# Designing a nanobody against a Bacteroides DUF4136 protein

The target is a DUF4136 domain-containing protein from Bacteroides, possibly just one domain of it. Its site combines a methionine-rich helix with nearby strands, loops and a short helical stretch.

Target sequence: MLLVCTPMLFAGNINDLFEKWKKDYQKSELVKWEEKIATEKDNAEIREESGIADLSVKKGEGFESSSAEVAKVLRADMANLKIDQPFVPIFNQKLPDNTLITILGHKGSKNWDKAYIVVVDKNNKSTVFRVEGSLSDASYKEHIESTVAMINQMAAMMSMMK

Starting nanobody: QVQLVETGGGLVQPGGSLRLSCTASGFKGPIVYMTWYRQAPGKQRELVAVIMNIFSIDNYTDSVRGRFTISRDNTKNMVYLQMNSLKPEDTAVYYCNVNGDDSWGQGTQVTVSS

Predicted complex (target, then binder):
């Protein structure tokens, strides 16, 4: 009788992966795990800096790592990532220097309520965050879509540098 | 109105170092990426370095790779270019740019001569 332990092979969506990484790394010496509950002062500063009046952040959590082992796991997990509703790719590319950048949004019933950020740079340094909050669809279209266009410009520029 | 101010240029001997600074103001919306360009007399402006503002993701043209380092201030409105092991071919006016905007500052002159 073989019990198939499949959770690690079927990563599912980005939130499933984040919960896996939290379970594996939250107490690990391989990463520097961080959590922060945003204050009203934090949100006032975020709105002023962004110019987005209805942006709010409740909580951010995730980690940074310099471990090549962690980078390898993240690259493998992200290669198997499935992106289906309610998750939406804001930016998801591998740059010419092999840097991986993935930014996904989660659209709730009324507002965008989560964002997931995964970066593995050319030196195998990793940054992973889940941000919980709220952003209206109107503000997303006004502010985020133009930002994505600029990220694409930057990526093209990097690919042309010799 | 977008304003870019470059400083830190000067005259330096080959092998020397300089650190350029750029202050950016008057932007509408977020700064996504910042760049340094240079223009030698009689030549077209060329890309030198680029950095993504949110993460420390950078790239360089081959002629400066390993010698130049682009960086940014935590305030997100300043960008720097640390230039080491300077060569005569690095002589140019250096310009910063934000988001590929078509606004430009006056630049800062870098002269490398023996």
């Amino acid at each position: 009788m073989l019990l198939v332990c499949t959770p690690m092979l079927f990563a599912g969506n980005i939130n499933d992966l984040f919960e896996k990484w939290k379970k594996d790394y939250q107490k690990s010496e391989l990463v520097k795990w961080e959590e922060k509950i945003a204050t009203e002062k934090d949100n006032a500063e975020i709105r002023e800096e962004s110019g987005i009046a209805d942006l709010s952040v409740k909580k951010g959590e995730g980690f940074e790592s310099s471990s090549a082992e962690v980078a390898k796991v993240l690259r493998a997990d992200m290669a198997n990532l499935k992106i289906d509703q309610p998750f939406v790719p804001i930016f998801n590319q591998k740059l010419p220097d092999n840097t991986l950048i993935t930014i996904l949004g989660h659209k709730g019933s009324k507002n965008w309520d989560k964002a997931y950020i995964v970066v593995v740079d050319k030196n195998n340094k990793s940054t992973v965050f889940r941000v919980e909050g709220s952003l209206s669809d109107a503000s997303y279209k006004e502010h985020i879509e133009s930002t994505v266009a600029m990220i694409n410009q930057m990526a093209a520029m990097m690919s042309m540098m010799k | 109105q977008v304003q870019l101010v470059e400083t830190g240029g000067g005259l330096v001997q080959p092998g020397g170092s300089l650190r350029l600074s750029c202050t950016a103001s008057g932007f509408k919306g977020p700064i996504v990426y910042m760049t340094w360009y240079r223009q030698a007399p009689g030549k077209q402006r060329e890309l030198v370095a680029v950095i993504m503002n949110i993460f420390s993701i950078d790239n360089y043209t081959d002629s400066v790779r390993g010698r130049f380092t682009i960086s940014r201030d935590n305030t997100k409105n300043m960008v720097y270019l640390q230039m080491n092991s300077l060569k005569p071919e690095d002589t140019a006016v250096y310009y910063c740019n934000v988001n590929g905007d078509d606004s430009w500052g006056q630049g800062t002159q870098v002269t490398v001569s023996s």

All structures and binding effects here are computational predictions, not measurements. Numbering is sequential along each chain, rather than following an antibody scheme. Substituted residues belong to the binder, and the residues they contact belong to the target. Each variant is compared with the parent sequence, the best design so far.

## 1. Pro30 to Ile

Pro30, in CDR1, grazes target Thr147. What is the net effect of changing it to Ile?

Result: No net effect on binding is predicted, so the parent sequence stays. Ile30 rests against target Ser50, apparently an even trade.

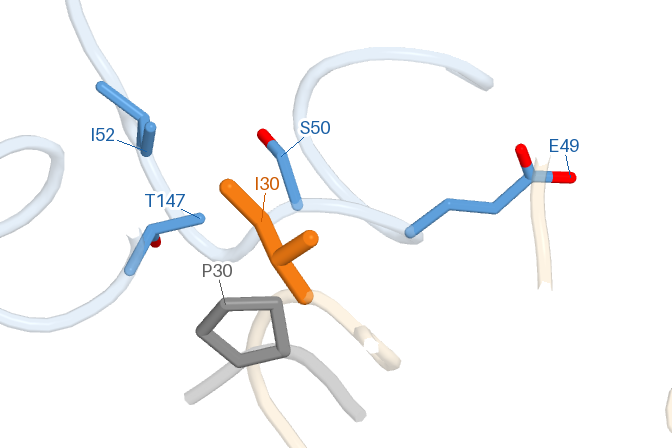
Pro30 to Ile near target Ser50 and Thr147, with the old side chain gray, the new one orange and target residues blue. These views use one predicted model apiece and draw its polar contacts as dashes; only those that persist from model to model count as bonds in the text.

## 2. Asn59 to Thr

Asn59, in CDR2, hydrogen-bonds to the backbone of target Met158 and lies against Met158 and Met161. Is Thr here a keep, a cut, or indifferent?

Result: Indifferent; predicted binding is flat, and Asn59 stays. Thr59 retains both methionine contacts without the hydrogen bond, suggesting that bond is dispensable.

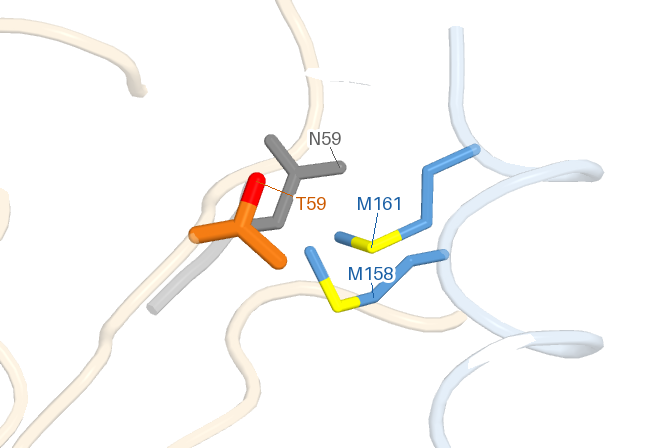
Asn59 to Thr beside target Met158 and Met161.

## 3. Asn59 to Leu

Would a variant with Leu replacing Asn59, beside those same methionines, outcompete the parent sequence?

Result: No, it is predicted to lose badly. Leu59 leaves the methionines for target Leu95, and binder Thr35 and Val50 lose target Met157. Leucine may fit poorly here, disturbing its neighbors' hold on the helix.

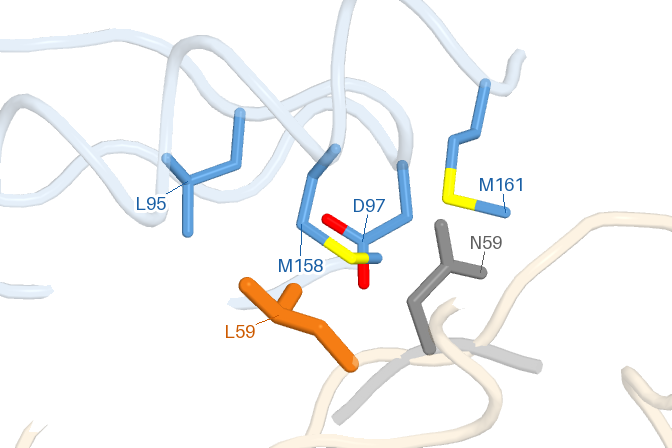
Asn59 to Leu with target Leu95, Met158 and Met161.

## 4. Ile57 to Phe, Asn59 to Arg

Ile57, in CDR2, contacts target Thr99, Ile101 and Met158, while Asn59 meets Met158 and Met161. Does substituting Phe and Arg, respectively, improve or worsen binding?

Result: It worsens predicted binding. Arg59 gains a salt bridge to target Asp97, but Phe57 loses Ile101, and binder Asp58 loses its backbone hydrogen bond to target Lys122. The ring may be too bulky, though neither substitution is isolated.

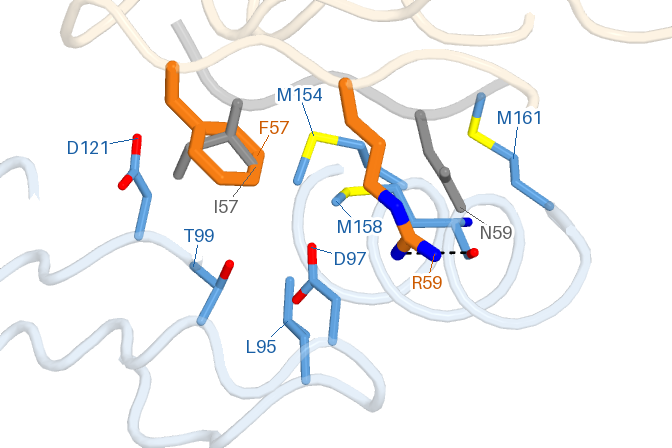
Ile57 to Phe and Asn59 to Arg near target Asp97, Thr99 and Met158.

## 5. Val50 to Gly, Phe55 to Tyr

In CDR2, Val50 nestles against target Met157, Met158 and Met161, and Phe55 against Ile117 and Val119. What is the net effect of Gly50 with Tyr55?

Result: A large predicted loss in binding, and the nanobody cannot be placed reliably. Glycine removes a hydrophobic side chain and tyrosine adds a hydroxyl; either could be responsible.

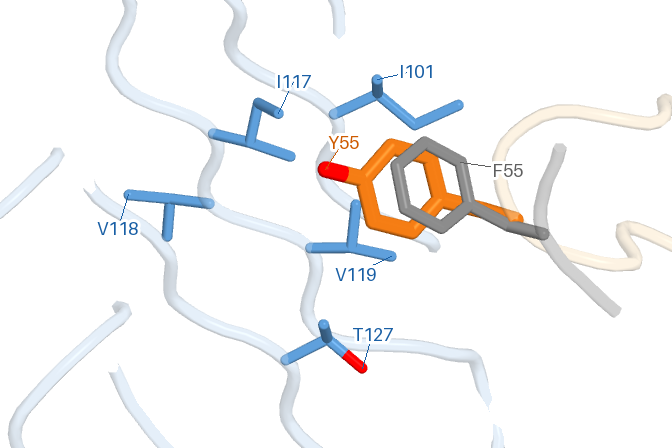
Phe55 to Tyr, overlaid on the parent's pose near target Ile117 and Val119.

## 6. Tyr33 to Ser, Val50 to Thr

Tyr33, in CDR1, spans target Met150, Gln153, Met154 and Met157, next to the methionines under Val50. Keep, cut, or indifferent for Ser33 with Thr50?

Result: Cut; predicted binding worsens. The nanobody docks differently, with Ser33 only brushing target Leu95 and Thr50 brushing Asp97. These small polar residues probably cover the oily helix poorly.

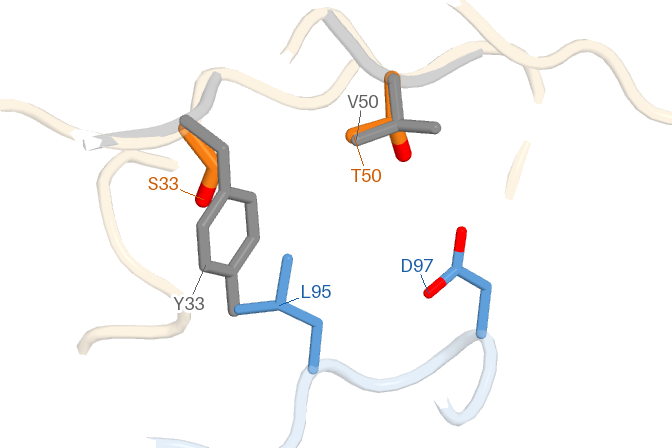
Tyr33 to Ser and Val50 to Thr near target Leu95 and Asp97, with the parent overlaid on the variant's pose.

## 7. Ile54 to Leu, Asn59 to Arg

Ile54, in CDR2, has no lasting target contact, while Asn59 touches Met158 and Met161. Would Leu54 with Arg59 outcompete the parent sequence?

Result: Yes, it is predicted to, and it becomes the parent sequence. Arg59 forms salt bridges with target Asp97 and Asp121, hydrogen-bonds to Thr99 and still contacts both methionines. Leu54 makes no lasting contact, so charge pairing is the likelier explanation, despite the positive target Lys122 nearby. Arg59 did not reach Asp121 in variant 4, perhaps because of Phe57.

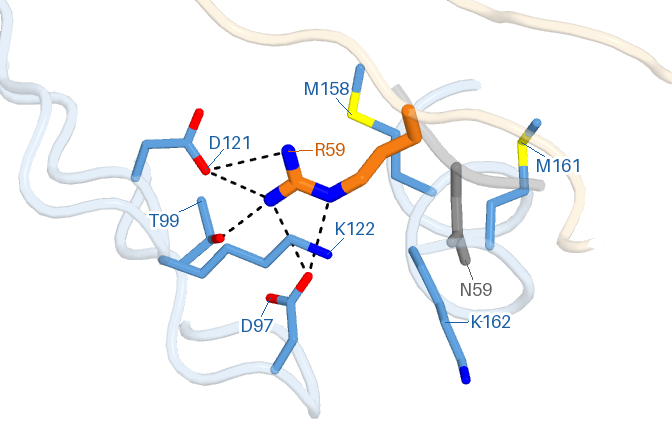
Asn59 to Arg among target Asp97, Thr99, Asp121 and Lys122.

## 8. Ser56 to Asn

Ser56, in CDR2, lightly touches target Glu64, Asp121 and Thr127. Does Asn improve or worsen binding?

Result: It worsens predicted binding. Asn56 still skims Glu64 and Asp121 but not Thr127, a small difference that does not explain the loss.

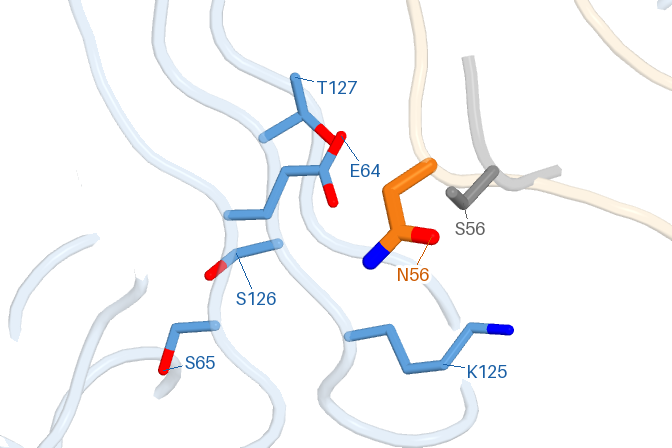
Ser56 to Asn near target Glu64 and Thr127.

## 9. Ile51 to Pro, Asn99 to Ser

Ile51, in CDR2, grazes target Met158, and Asn99, in CDR3, leans on Met150. What is the net effect of Pro51 with Ser99?

Result: A large predicted loss, with no dependable binding arrangement. Proline may distort the strand entering CDR2, although shortening residue 99 could contribute.

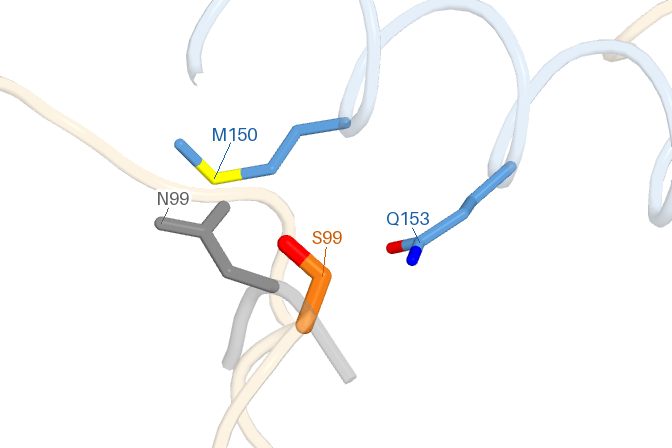
Asn99 to Ser, overlaid on the parent's pose near target Met150 and Gln153.

## 10. Pro30 to His, Ser56 to Pro

Pro30 skims target Ser50 and Thr147, while Ser56 skims Glu64, Asp121 and Thr127. Keep, cut, or indifferent for His30 with Pro56?

Result: Cut; predicted binding worsens. His30 hydrogen-bonds to Thr147 and the Ser50 backbone, but Pro56 loses steady contact, and binder Arg59 loses its bonds to target Asp97, Thr99 and Asp121. Proline may reshape CDR2, outweighing the new bonds.

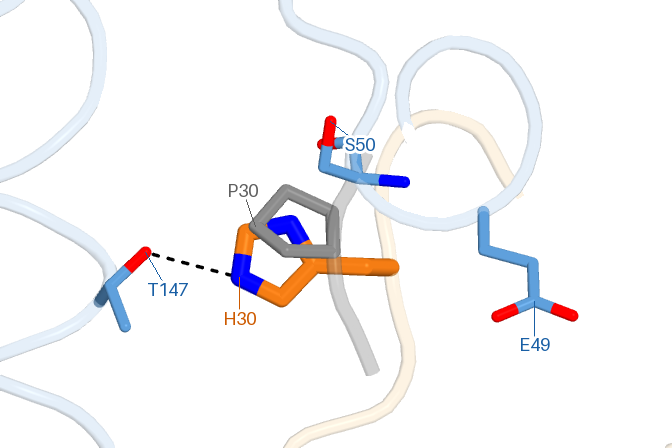
Pro30 to His near target Ser50 and Thr147.

## 11. Arg59 to Asn, Asp101 to Ser

Arg59 pairs with target Asp97 and Asp121, whereas Asp101, in CDR3, has no stable target contact. Would Asn59 with Ser101 outcompete the parent sequence?

Result: No, it is predicted to lose. Asn59 regains the Met158 backbone hydrogen bond but forfeits the salt bridges, and Ser101 stays clear of the target. Since Leu54 is still present, this supports Arg59 as the source of variant 7's gain, without proving it.

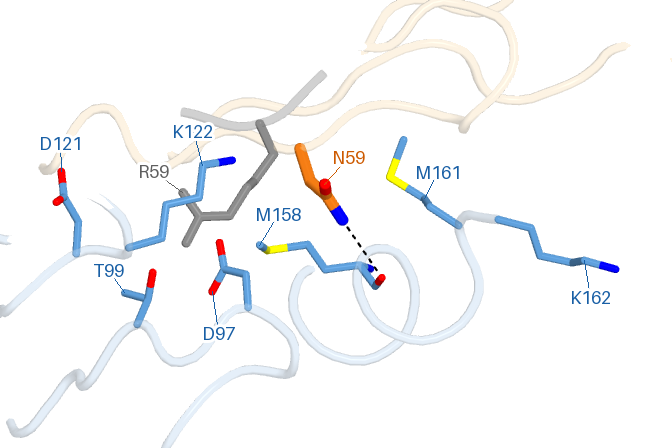
Arg59 to Asn near target Asp97, Asp121 and Met158.

## 12. Gly29 to Phe, Pro30 to Ile

In CDR1, Gly29 brushes target Glu49 and Ser50, and Pro30 brushes Ser50 and Thr147. Does Phe29 with Ile30 improve or worsen binding?

Result: It improves predicted binding, and both substitutions enter the parent sequence. Phe29 makes backbone-to-backbone hydrogen bonds with Glu49 and Ser50, and Ile30 meets target Ile52. Binder Lys28 and Asn77 also gain hydrogen bonds to target Glu48 and Glu49, respectively. Ile30 alone looked neutral earlier, so Phe29 or the combination probably settles the loop against the target.

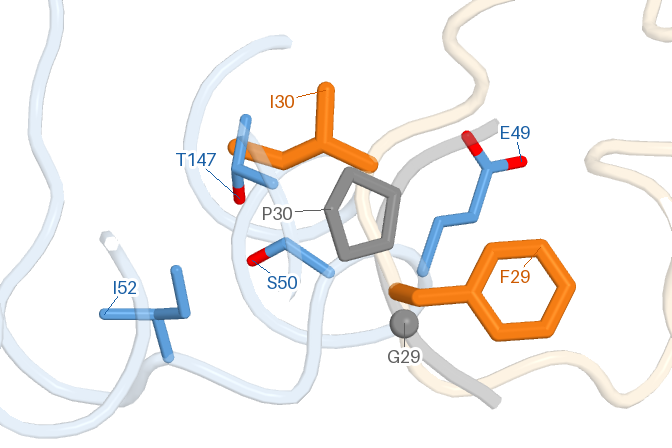
Gly29 to Phe and Pro30 to Ile beside target Glu49, Ser50 and Ile52.

## 13. Phe55 to Ser

Phe55 now lies across target Ile117, Val119 and Thr127. What is the net effect of changing it to Ser?

Result: A predicted net gain in binding, so Ser55 joins the parent sequence. It keeps contact with Val119 and hydrogen-bonds to Thr127, while binder Leu54 takes over Ile117. The smaller residue seems to add a polar bond while making room for its neighbor.

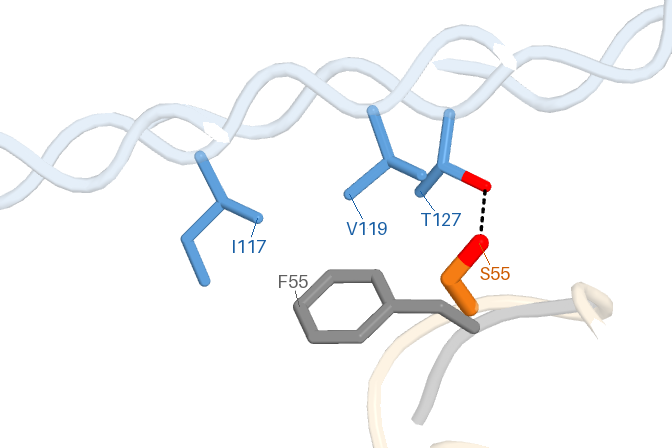
Phe55 to Ser near target Ile117, Val119 and Thr127.

## 14. Tyr33 to Met

Tyr33 now hydrogen-bonds to target Gln153 and covers Met154 and Met157. Is Met a keep, a cut, or indifferent?

Result: Cut; predicted binding worsens sharply. The nanobody shifts pose, leaving Met33 against target Met154 and Ala155. Hydrophobicity alone appears insufficient; tyrosine's broad ring and hydroxyl probably help position the binder.

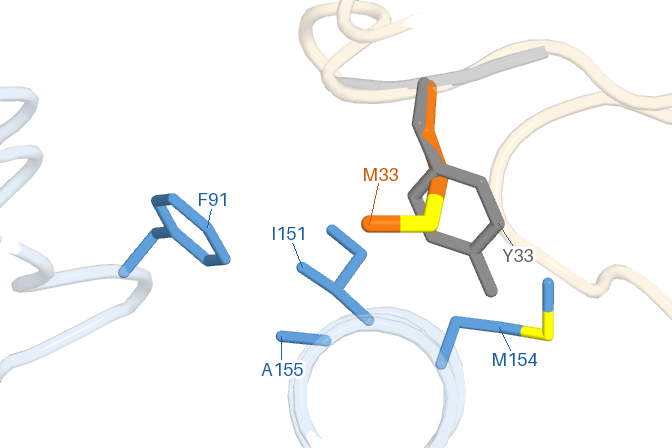
Tyr33 to Met near target Met154 and Ala155, with the parent overlaid on the variant's pose.

## 15. Val50 to Tyr, Ile57 to Asp

Val50 contacts target Met157, Met158 and Met161, and Ile57 contacts Val119, Asp121 and Met158. Would Tyr50 with Asp57 outcompete the parent sequence?

Result: No, it is predicted to lose heavily, and no convincing complex emerges. Tyrosine may crowd the methionines, while aspartate would put a negative charge beside Asp121 and hydrophobic residues.

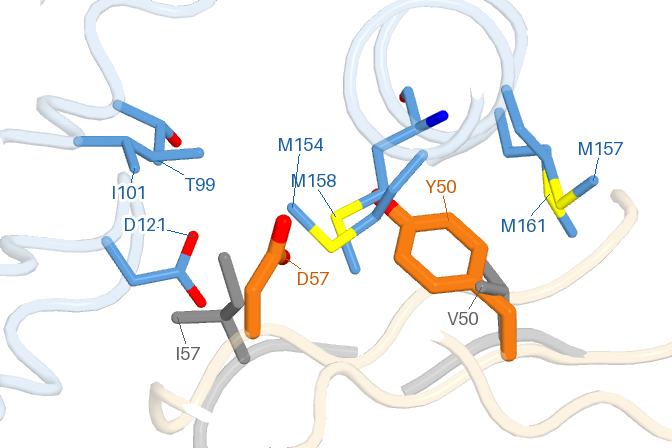
Val50 to Tyr and Ile57 to Asp, overlaid on the parent's pose near target Asp121 and Met158.

## The final design

Variant 13 is the best overall, carrying Phe29, Ile30, Leu54, Ser55 and Arg59. It is predicted to bind far better than the starting nanobody, with a confidently modelled interface.

Final sequence: QVQLVETGGGLVQPGGSLRLSCTASGFKFIIVYMTWYRQAPGKQRELVAVIMNLSSIDRYTDSVRGRFTISRDNTKNMVYLQMNSLKPEDTAVYYCNVNGDDSWGQGTQVTVSS

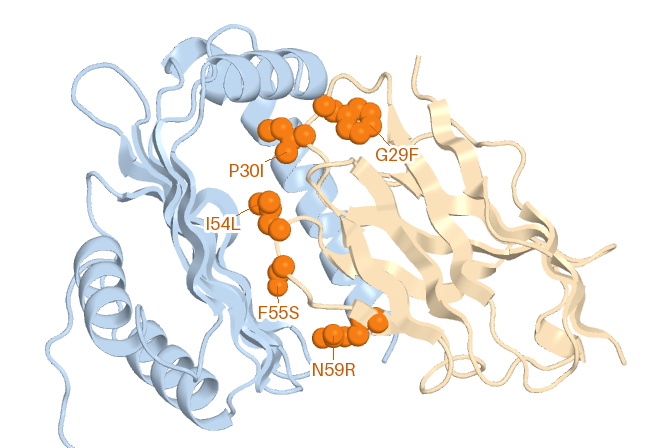
The final complex, with the target pale blue, the binder pale orange and substituted side chains as orange spheres.

## What does this target want from a binder?

The predictions favor hydrophobic cover for the target's helix, from Met150 to Met161. Binder Tyr33 supplies an aromatic ring and a hydrogen bond to target Gln153. Val50 and Ile57 supply compact, branched side chains, although both were only substituted alongside other changes.

Around that core, they favor a long, positive side chain at binder position 59, reaching target Asp97 and Asp121, and a small hydroxyl-bearing one at 55 for target Thr127, with Leu54 covering target Ile117. Binder Ser56 is best retained and finally hydrogen-bonds to target Glu64. In CDR1, Phe29 with Ile30 suits the target stretch from Glu48 to Ile52.

The predictions argue against replacing binder Tyr33 or placing Leu at 59. More tentatively, they disfavor proline at 51 or 56, much smaller, larger or more polar residues at 50, and aromatic or acidic residues at 57.